# Fitting a minibinder to an outer membrane lipoprotein-sorting protein

The binder covers a surface built mostly of β-strands, where aromatic and aliphatic side chains lie among charged ones. This surface belongs to an outer membrane lipoprotein-sorting protein from Bacteroidota.

Target sequence: MKILSTLLLCLFLPAMQKNANSTEVLQRMYKRYHTTWHKSLTFNQTTERYRNDSLIKKSIWYETMVYPDLLRIDFDSVRSSGGVIFRHDSIYAFRDNKVVRATKGENELIFFLGGMYAMPFDKVLSHFAGLHYNLSKFHTSTWKGKAVYVFGAGKDGDRLNQLWIDRDKLVAVRFIKYDDGTKEEGFFEQQIPVKNAWSETKCSFYINDKILQVETYHDVKADQPVDMRIFEPAAIGK

Starting binder, 69 residues: MDLTREEAAERLNKKRPSALVQVIIYEAEYDPDFDDDDREYVGEILLAYAGNKDENPEFVKALYEDYTK

The two are predicted to dock like this:
């Protein structure tokens, strides 16, 4: 009887997923994207600002991103007289073509949404630790009917810093950050193909479970020429 | 909603607002029509970021003004 011996192979296919952990999943993300993620991204966005569950303002932002850590946000128009520059570990606000504030800080959303792929992998691991995401904690869950990996928490409901990763695309779809009485939560949705990777096109952000802001991206373009001087705060208004 | 004004200001001095909160504040201040209602709004965000909710408009405006000095 030669017919019965050929079909046992299918019984062993799912076992490898039971051994996933944060570092293993990050290694797969990095392998997939570290050479293929786009080097720059440009878009405009409808920005909807909320107060007490009510929409109070609609505005247009123009965003220019150069990975790993350069972002310019122009309010109302391209190369506006007002906006924000994220440059390495600094944040510069400008108004009327003048820098009006400069603070230390980084945008961790840049890191989650592509910046991690433009740095060495051991730097990625140390960066998560510096953001207080405990990569020794991990579980799987579902998000809107789709399978996800979760870094930083061992089960749903844990009040720990955590990043949620779509299992199929291996991109960030949600983060939760707890900080001494504050809960920040963000969702990254409606992913579109962009060259050899992805971009979200809808983001929503909450503080202490209240909606603050909804962003919708338009006209997303990868790897367009970028004048790098736009990220220099000393060049504002000149 | 259990922080005094001084406790909220101390928390904000010890830690930076997130990048998202900073951009929200900067966009609000960019508006040429930025008024007392906008100051209350920003003060409410700062207080929520400090970890409580306060519905007293004079308190949240005062918090905003202390933060931006």
């Amino acid at each position: 009887m030669k017919i019965l011996s050929t079909l046992l192979l299918c019984l062993f296919l799912p076992a490898m997923q039971k051994n996933a952990n944060s570092t293993e999943v990050l290694q797969r993300m990095y392998k997939r994207y570290h050479t293929t993620w786009h080097k720059s991204l440009t878009f405009n966005q409808t920005t909807e600002r909320y107060r007490n569950d009510s929409l109070i303002k609609k505005s247009i932002w123009y965003e220019t991103m150069v990975y790993p850590d350069l972002l310019r946000i122009d309010f109302d128009s391209v190369r506006s007289s007002g906006g924000v520059i994220f440059r390495h570990d600094s944040i510069y606000a400008f108004r009327d073509n003048k820098v009006v504030r400069a603070t230390k800080g980084e945008n961790e959303l840049i890191f989650f949404l592509g910046g991690m792929y433009a740095m060495p992998f051991d730097k990625v691991l140390s960066h998560f630790a510096g953001l207080h995401y405990n990569l020794s904690k991990f579980h799987t869950s579902t998000w809107k009917g789709k399978a996800v990996y979760v870094f930083g928490a061992g089960k749903d409901g844990d009040r720990l810093n955590q990043l949620w990763i779509d299992r199929d695309k291996l991109v960030a779809v949600r983060f939760i950050k707890y900080d001494d009485g504050t809960k920040e939560e963000g969702f990254f949705e409606q992913q579109i193909p962009v060259k050899n990777a992805w971009s979200e096109t809808k983001c929503s952000f909450y503080i202490n479970d209240k909606i603050l802001q909804v962003e919708t991206y338009h006209d997303v373009k990868a790897d367009q020429p970028v004048d790098m001087r736009i990220f220099e705060p000393a060049a504002i208004g000149k | 909603m259990d922080l005094t004004r001084e406790e909220a200001a101390e928390r904000l001095n010890k830690k930076r607002p997130s990048a998202l909160v900073q951009v929200i504040i900067y966009e609000a201040e960019y508006d040429p029509d930025f008024d007392d209602d906008d100051r209350e709004y920003v003060g409410e965000i700062l207080l929520a970021y400090a970890g409580n909710k306060d519905e007293n408009p004079e308190f949240v405006k005062a918090l905003y003004e202390d933060y931006t000095k």

Binder helix 2 lies against target W61, F75, V84 and F86, helix 3 brings acidic residues to target R51, and helix 1 reaches target D179. All structures and effects on binding here are computed estimates, not measurements.

## Mutant 1: E27I and K53W

With E27I and K53W, predicted affinity is much lower. In helix 2, E27 hydrogen-bonds to target S59 and W61. Isoleucine still touches target W61 and F75 but cannot make these bonds, which may explain the loss. Binder loop position 53 has no lasting contact either way. The starting sequence remains the working design.

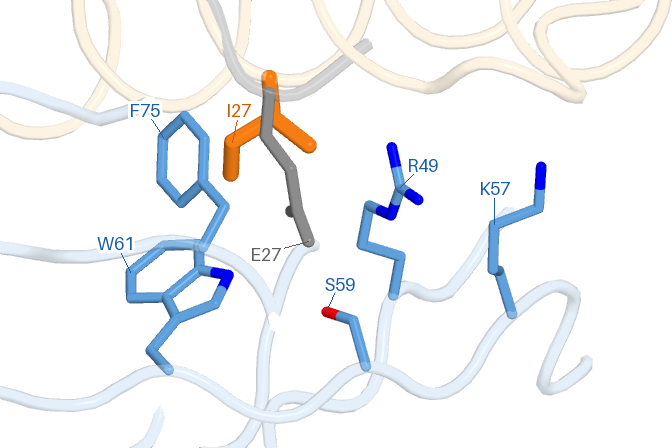
E27I near target S59, W61 and F75, with the old side chain gray, the new one orange and target residues blue. The close-ups each come from a single predicted structure, whose polar contacts are dashed; a bond that most other predictions lack is treated as absent in the text.

## Mutant 2: E27D and Y67F

The pair E27D and Y67F is predicted to be beneficial. The shorter aspartate keeps the hydrogen bond to target W61 without the one to S59, suggesting that W61 is the more important partner. Binder E29 gains a salt bridge to target R95, while position 67 in helix 4 stays out of steady contact. Both changes enter the working design.

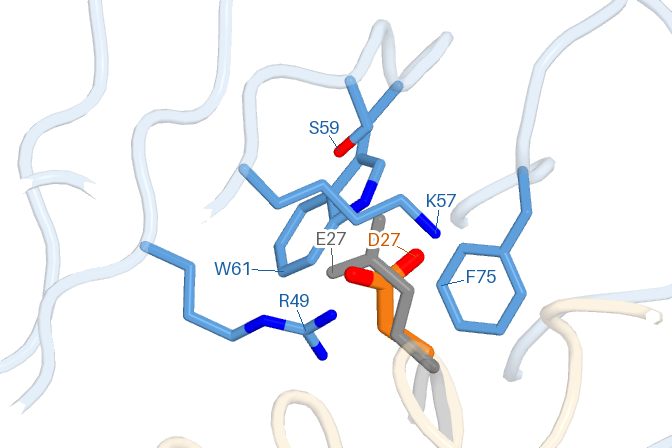
E27D beside target K57, S59, W61 and F75.

## Mutant 3: L20F, L47N and T68V

Together, L20F, L47N and T68V are predicted to stabilize the complex. The larger F20 in helix 2 keeps target F205 and also reaches E184, perhaps filling the space better. Binder V68 touches target R101 as threonine does, and position 47 has no regular partner. All three are carried forward, their contributions unseparated.

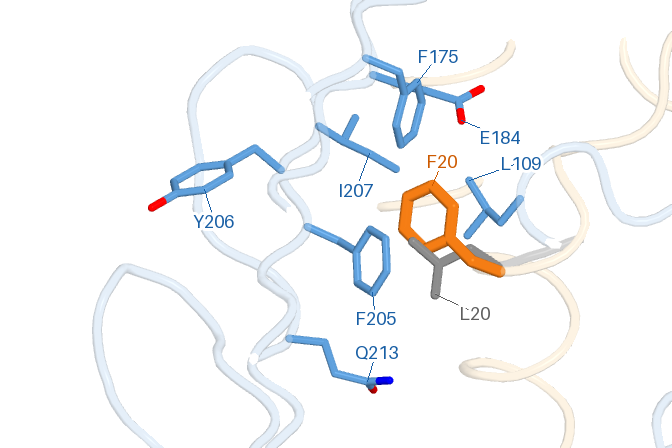
L20F among target L109, E184 and F205.

## Mutant 4: A19T, F20V and A48T

The mutant carrying A19T, F20V and A48T is expected to be a much weaker binder. The threonines add hydrogen bonds to target N107 and T182, but the small V20 trades target E184 for L109, and binder Q22 and Y49 lose hydrogen bonds. Removing the aromatic ring plausibly outweighs the polar gains.

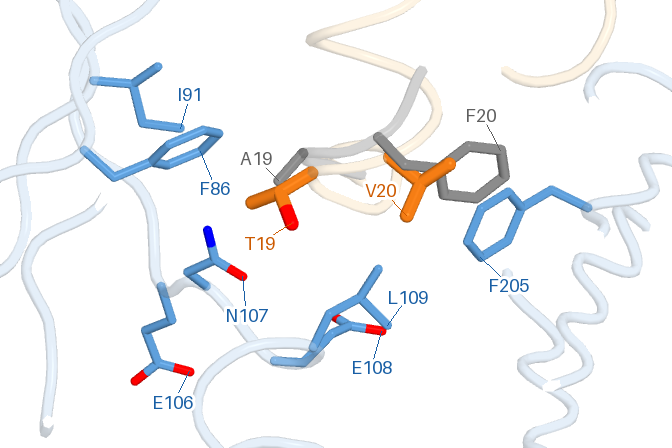
A19T and F20V with target F86, N107, L109 and F205.

## Mutant 5: K15L and Y41F

Predicted affinity is lower with K15L and Y41F. In helix 1, L15 largely withdraws from target D179. In helix 3, F41 still rests against target R49 and I56 but lacks the hydroxyl that bonds to the backbone of target Y50. Either loss could be responsible.

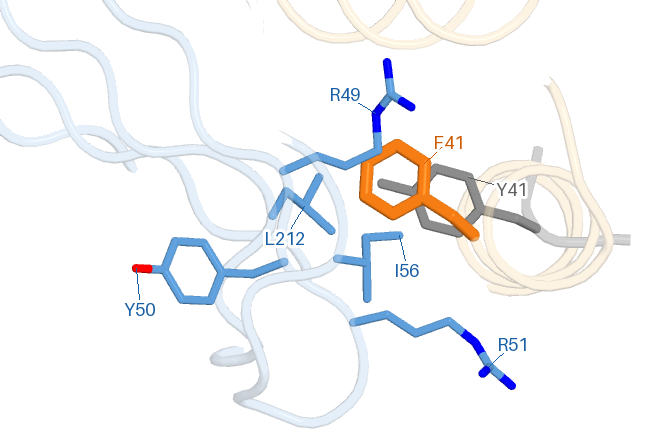
Y41F near target R49, Y50, R51 and I56.

## Mutant 6: P17R and Y41F

Combining P17R with Y41F is predicted to be deleterious. R17 in helix 1 finds no lasting partner, and F41 again gives up the bond to target Y50. The repeated result points to a useful tyrosine hydroxyl, although Y41F is not tested alone.

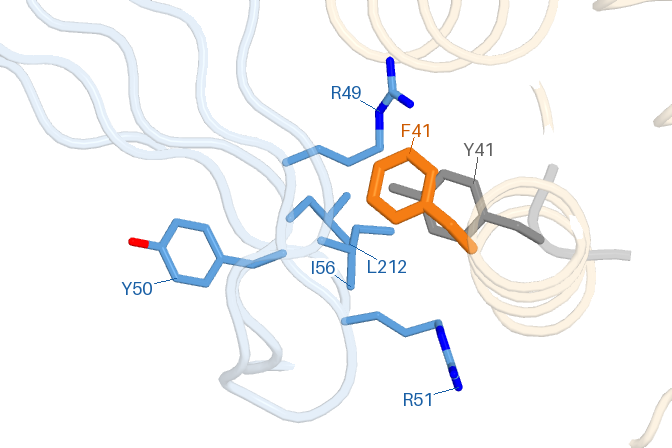
Y41F with target Y50, I56 and L212.

## Mutant 7: A9D, V21L and N52D

A9D, V21L and N52D are predicted to destabilize the complex greatly. Only position 21, in helix 2, steadily touches the target, and leucine moves its contact from target I207 to E184. Exchanging a nonpolar neighbor for a charged one may disturb the fit, and binder I24 also loses target L212.

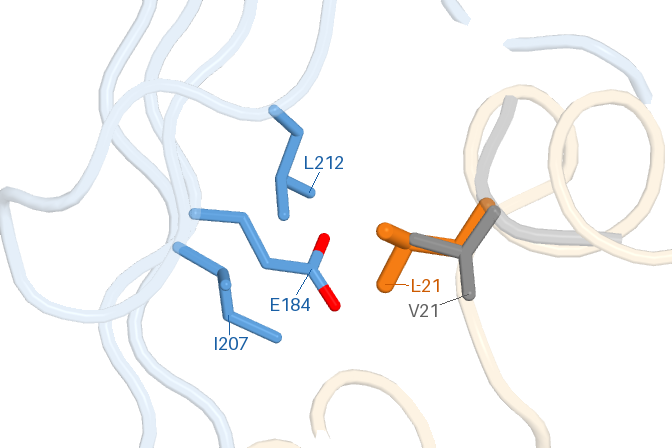
V21L beside target E184, I207 and L212.

## Mutant 8: V21L and P57V

With V21L and P57V, predicted affinity is far lower. Binder position 57, in helix 4, makes no steady contact. L21 again meets target E184 in place of I207, and binder D27 loses a salt bridge to target K57. Leucine seems poorly accommodated in this arrangement.

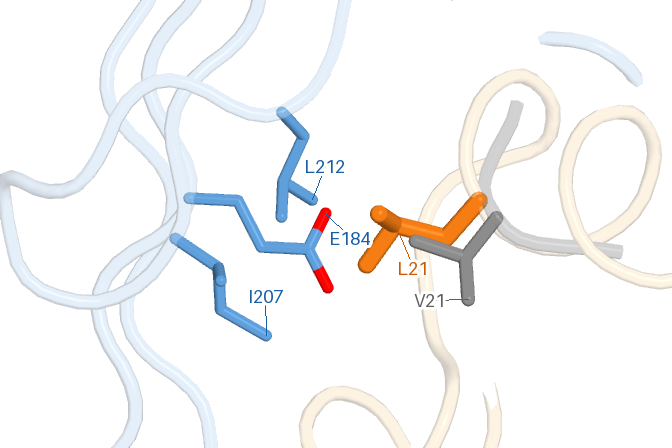
V21L and the target residues E184, I207 and L212.

## Mutant 9: I24E, Y30F and E44F

The set I24E, Y30F and E44F is predicted to be strongly deleterious. Binder E24 gains a salt bridge to target R49 but leaves the nonpolar L212. Binder F30 loses target F75 and G82 and a hydrogen bond to S80, while F44 cannot pair with the charge of target R51. The cost may be spread across all three changes.

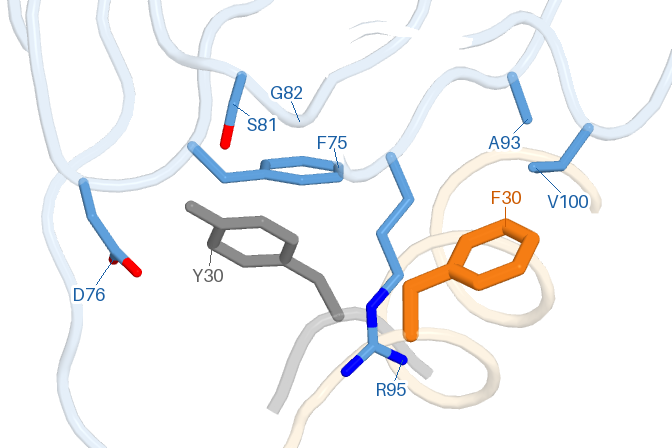
Y30F near target F75, G82 and R95.

## Mutant 10: E29F, A48D and N52D

E29F, A48D and N52D are expected to give a weaker binder. D48 in helix 3 adds hydrogen bonds to target T182 and N208, and binder position 52 remains unengaged. In helix 2, F29 forfeits the salt bridge to target R101 and only grazes R95, a likely source of the decline.

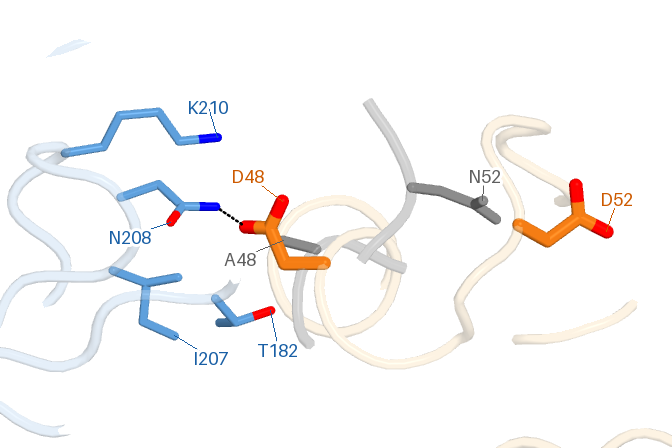
A48D and N52D with target T182, I207 and N208.

## Mutant 11: Y26F and A28P

Y26F with A28P is predicted to destabilize the complex severely. Binder F26 loses target F75, and the adjacent D27 loses its bonds to target K57 and W61. Proline lacks the backbone hydrogen that a helix uses for bonding, so P28 may distort this stretch of helix 2.

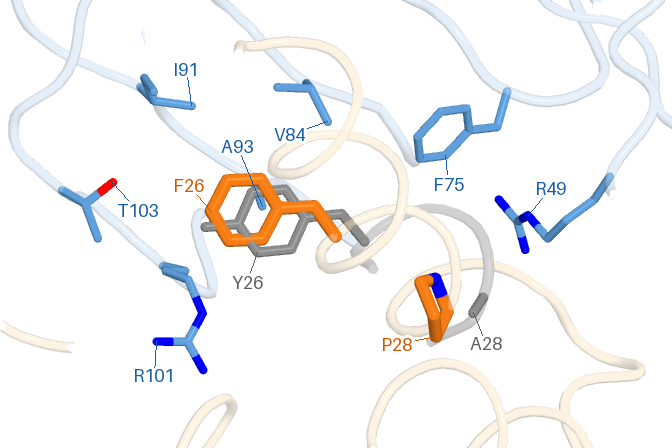
Y26F and A28P near target R49, F75, V84 and A93.

## Mutant 12: N13R, P17R and V21L

Predicted affinity is higher with N13R, P17R and V21L. Binder R17 now forms a salt bridge and a backbone hydrogen bond with target E106, and binder R11 reaches target D180. Neither R13 nor L21 holds a steady contact.

P17R and V21L both appear in earlier unfavorable mutants. Here the binder seems to settle differently, engaging R17 and freeing L21 from target E184, though the contacts do not reveal the role of R13. The three changes join the working design together.

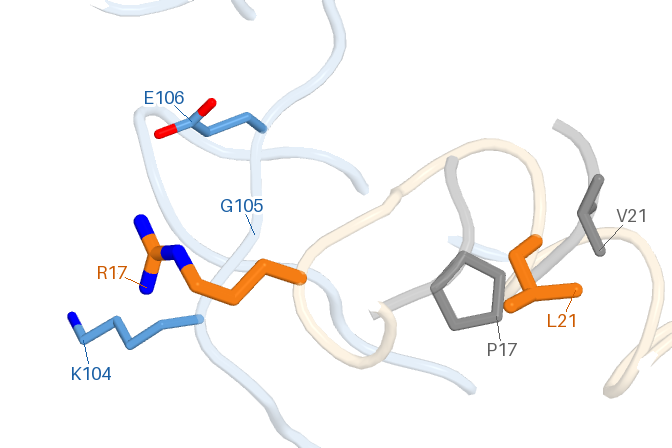
P17R and V21L with target K104, G105 and E106, the old binder superimposed on the new pose.

## Mutant 13: I24L, Y26H and I45L

The combination I24L, Y26H and I45L is predicted to be neutral. Both leucines only brush target L212, whereas H26 keeps target F75 and A93 and hydrogen-bonds to the target backbone at G83 as well as F94. Gains and losses may cancel, and the working design is unchanged.

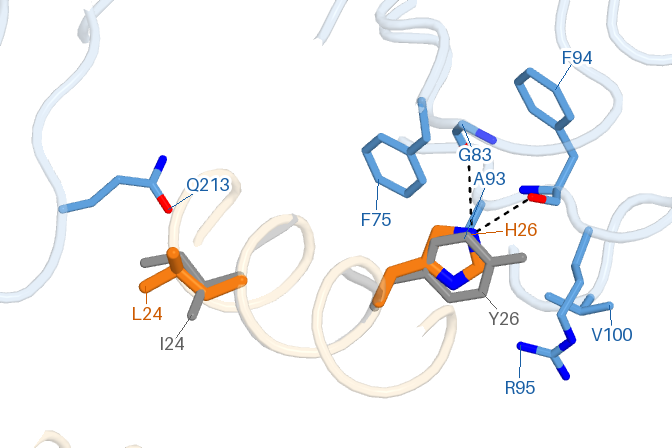
Y26H and I24L among target F75, G83, F94 and Q213.

## Mutant 14: R17T and A19T

With R17T and A19T, the mutant is expected to be a weaker binder. T17 touches target K104 but loses the salt bridge to E106, and T19 loses target I91. Both also give up backbone hydrogen bonds to target E106, supporting the idea that this loop is a useful anchor.

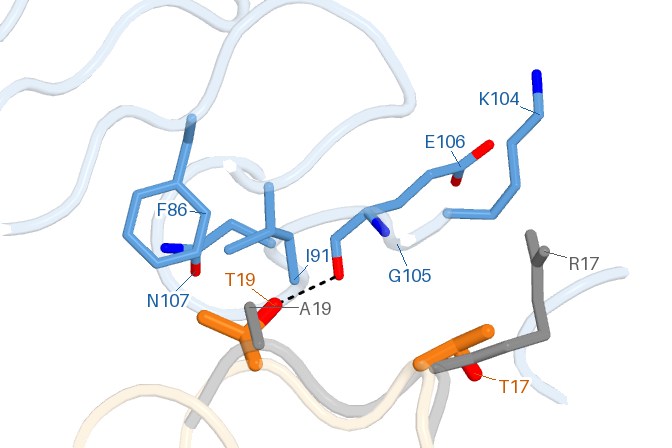
R17T and A19T near target I91, K104 and E106.

## Mutant 15: Y30L, E40L and E44D

Y30L, E40L and E44D give a much lower predicted affinity. Binder L30 loses target G82 and a hydrogen bond to R95. In helix 3, D44 preserves its salt bridge to target R51, but L40 cannot. Helix 1 also loses hydrogen bonds to target D180 and E106, so the disturbance appears to spread.

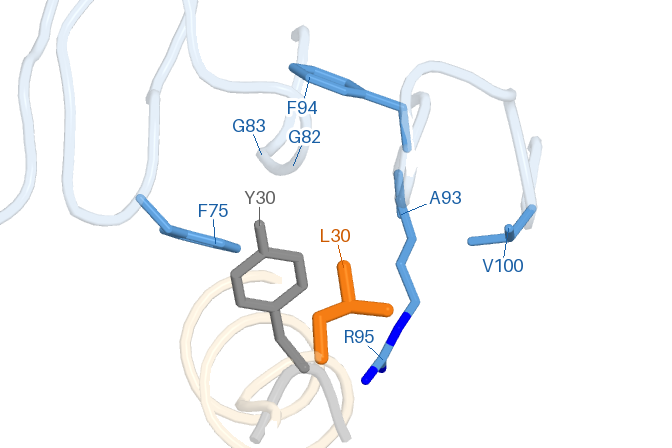
Y30L beside target F75, G82 and R95.

## What the target wants from a binder

The best design is mutant 12, with far higher predicted affinity than the start. It carries N13R, P17R, L20F, V21L, E27D, L47N, Y67F and T68V.

Final sequence: MDLTREEAAERLRKKRRSAFLQVIIYDAEYDPDFDDDDREYVGEILNAYAGNKDENPEFVKALYEDFVK

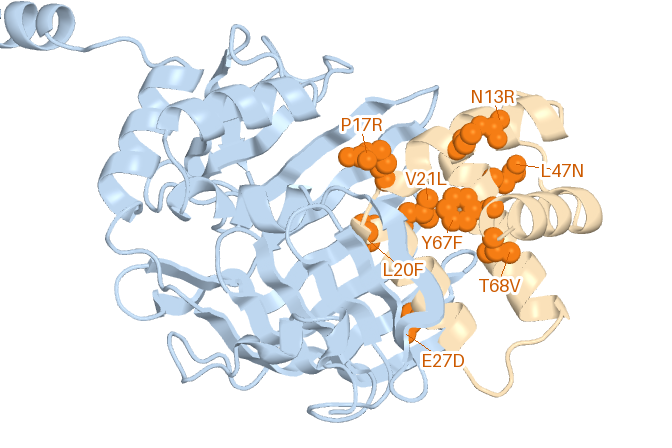
The final complex, with the target pale blue, the binder pale orange and side chains that differ from the start as orange spheres.

Because changes come in groups, the preferences of single positions are inferences. The predictions favor a helix 2 with small A19, aromatic F20 and nonpolar V23 and I24 against the target strands. Near target F75, they favor tyrosine at binder position 30 and a hydrogen-bonding ring, tyrosine or histidine, at 26.

Around this core, they favor complementary polar groups: binder D27 for target R49, K57 and W61, binder E29 for target R101, and binder K15 and R17 for target D179 and E106. Helix 3 does best with acids at 37, 40 and 44 around target R51 and a Y41 hydroxyl for the backbone of target Y50.

The predictions disfavor replacing these charges with hydrophobic groups, threonine at 19, a small side chain at 20, proline within helix 2, and leucine at 21 when it presses against target E184.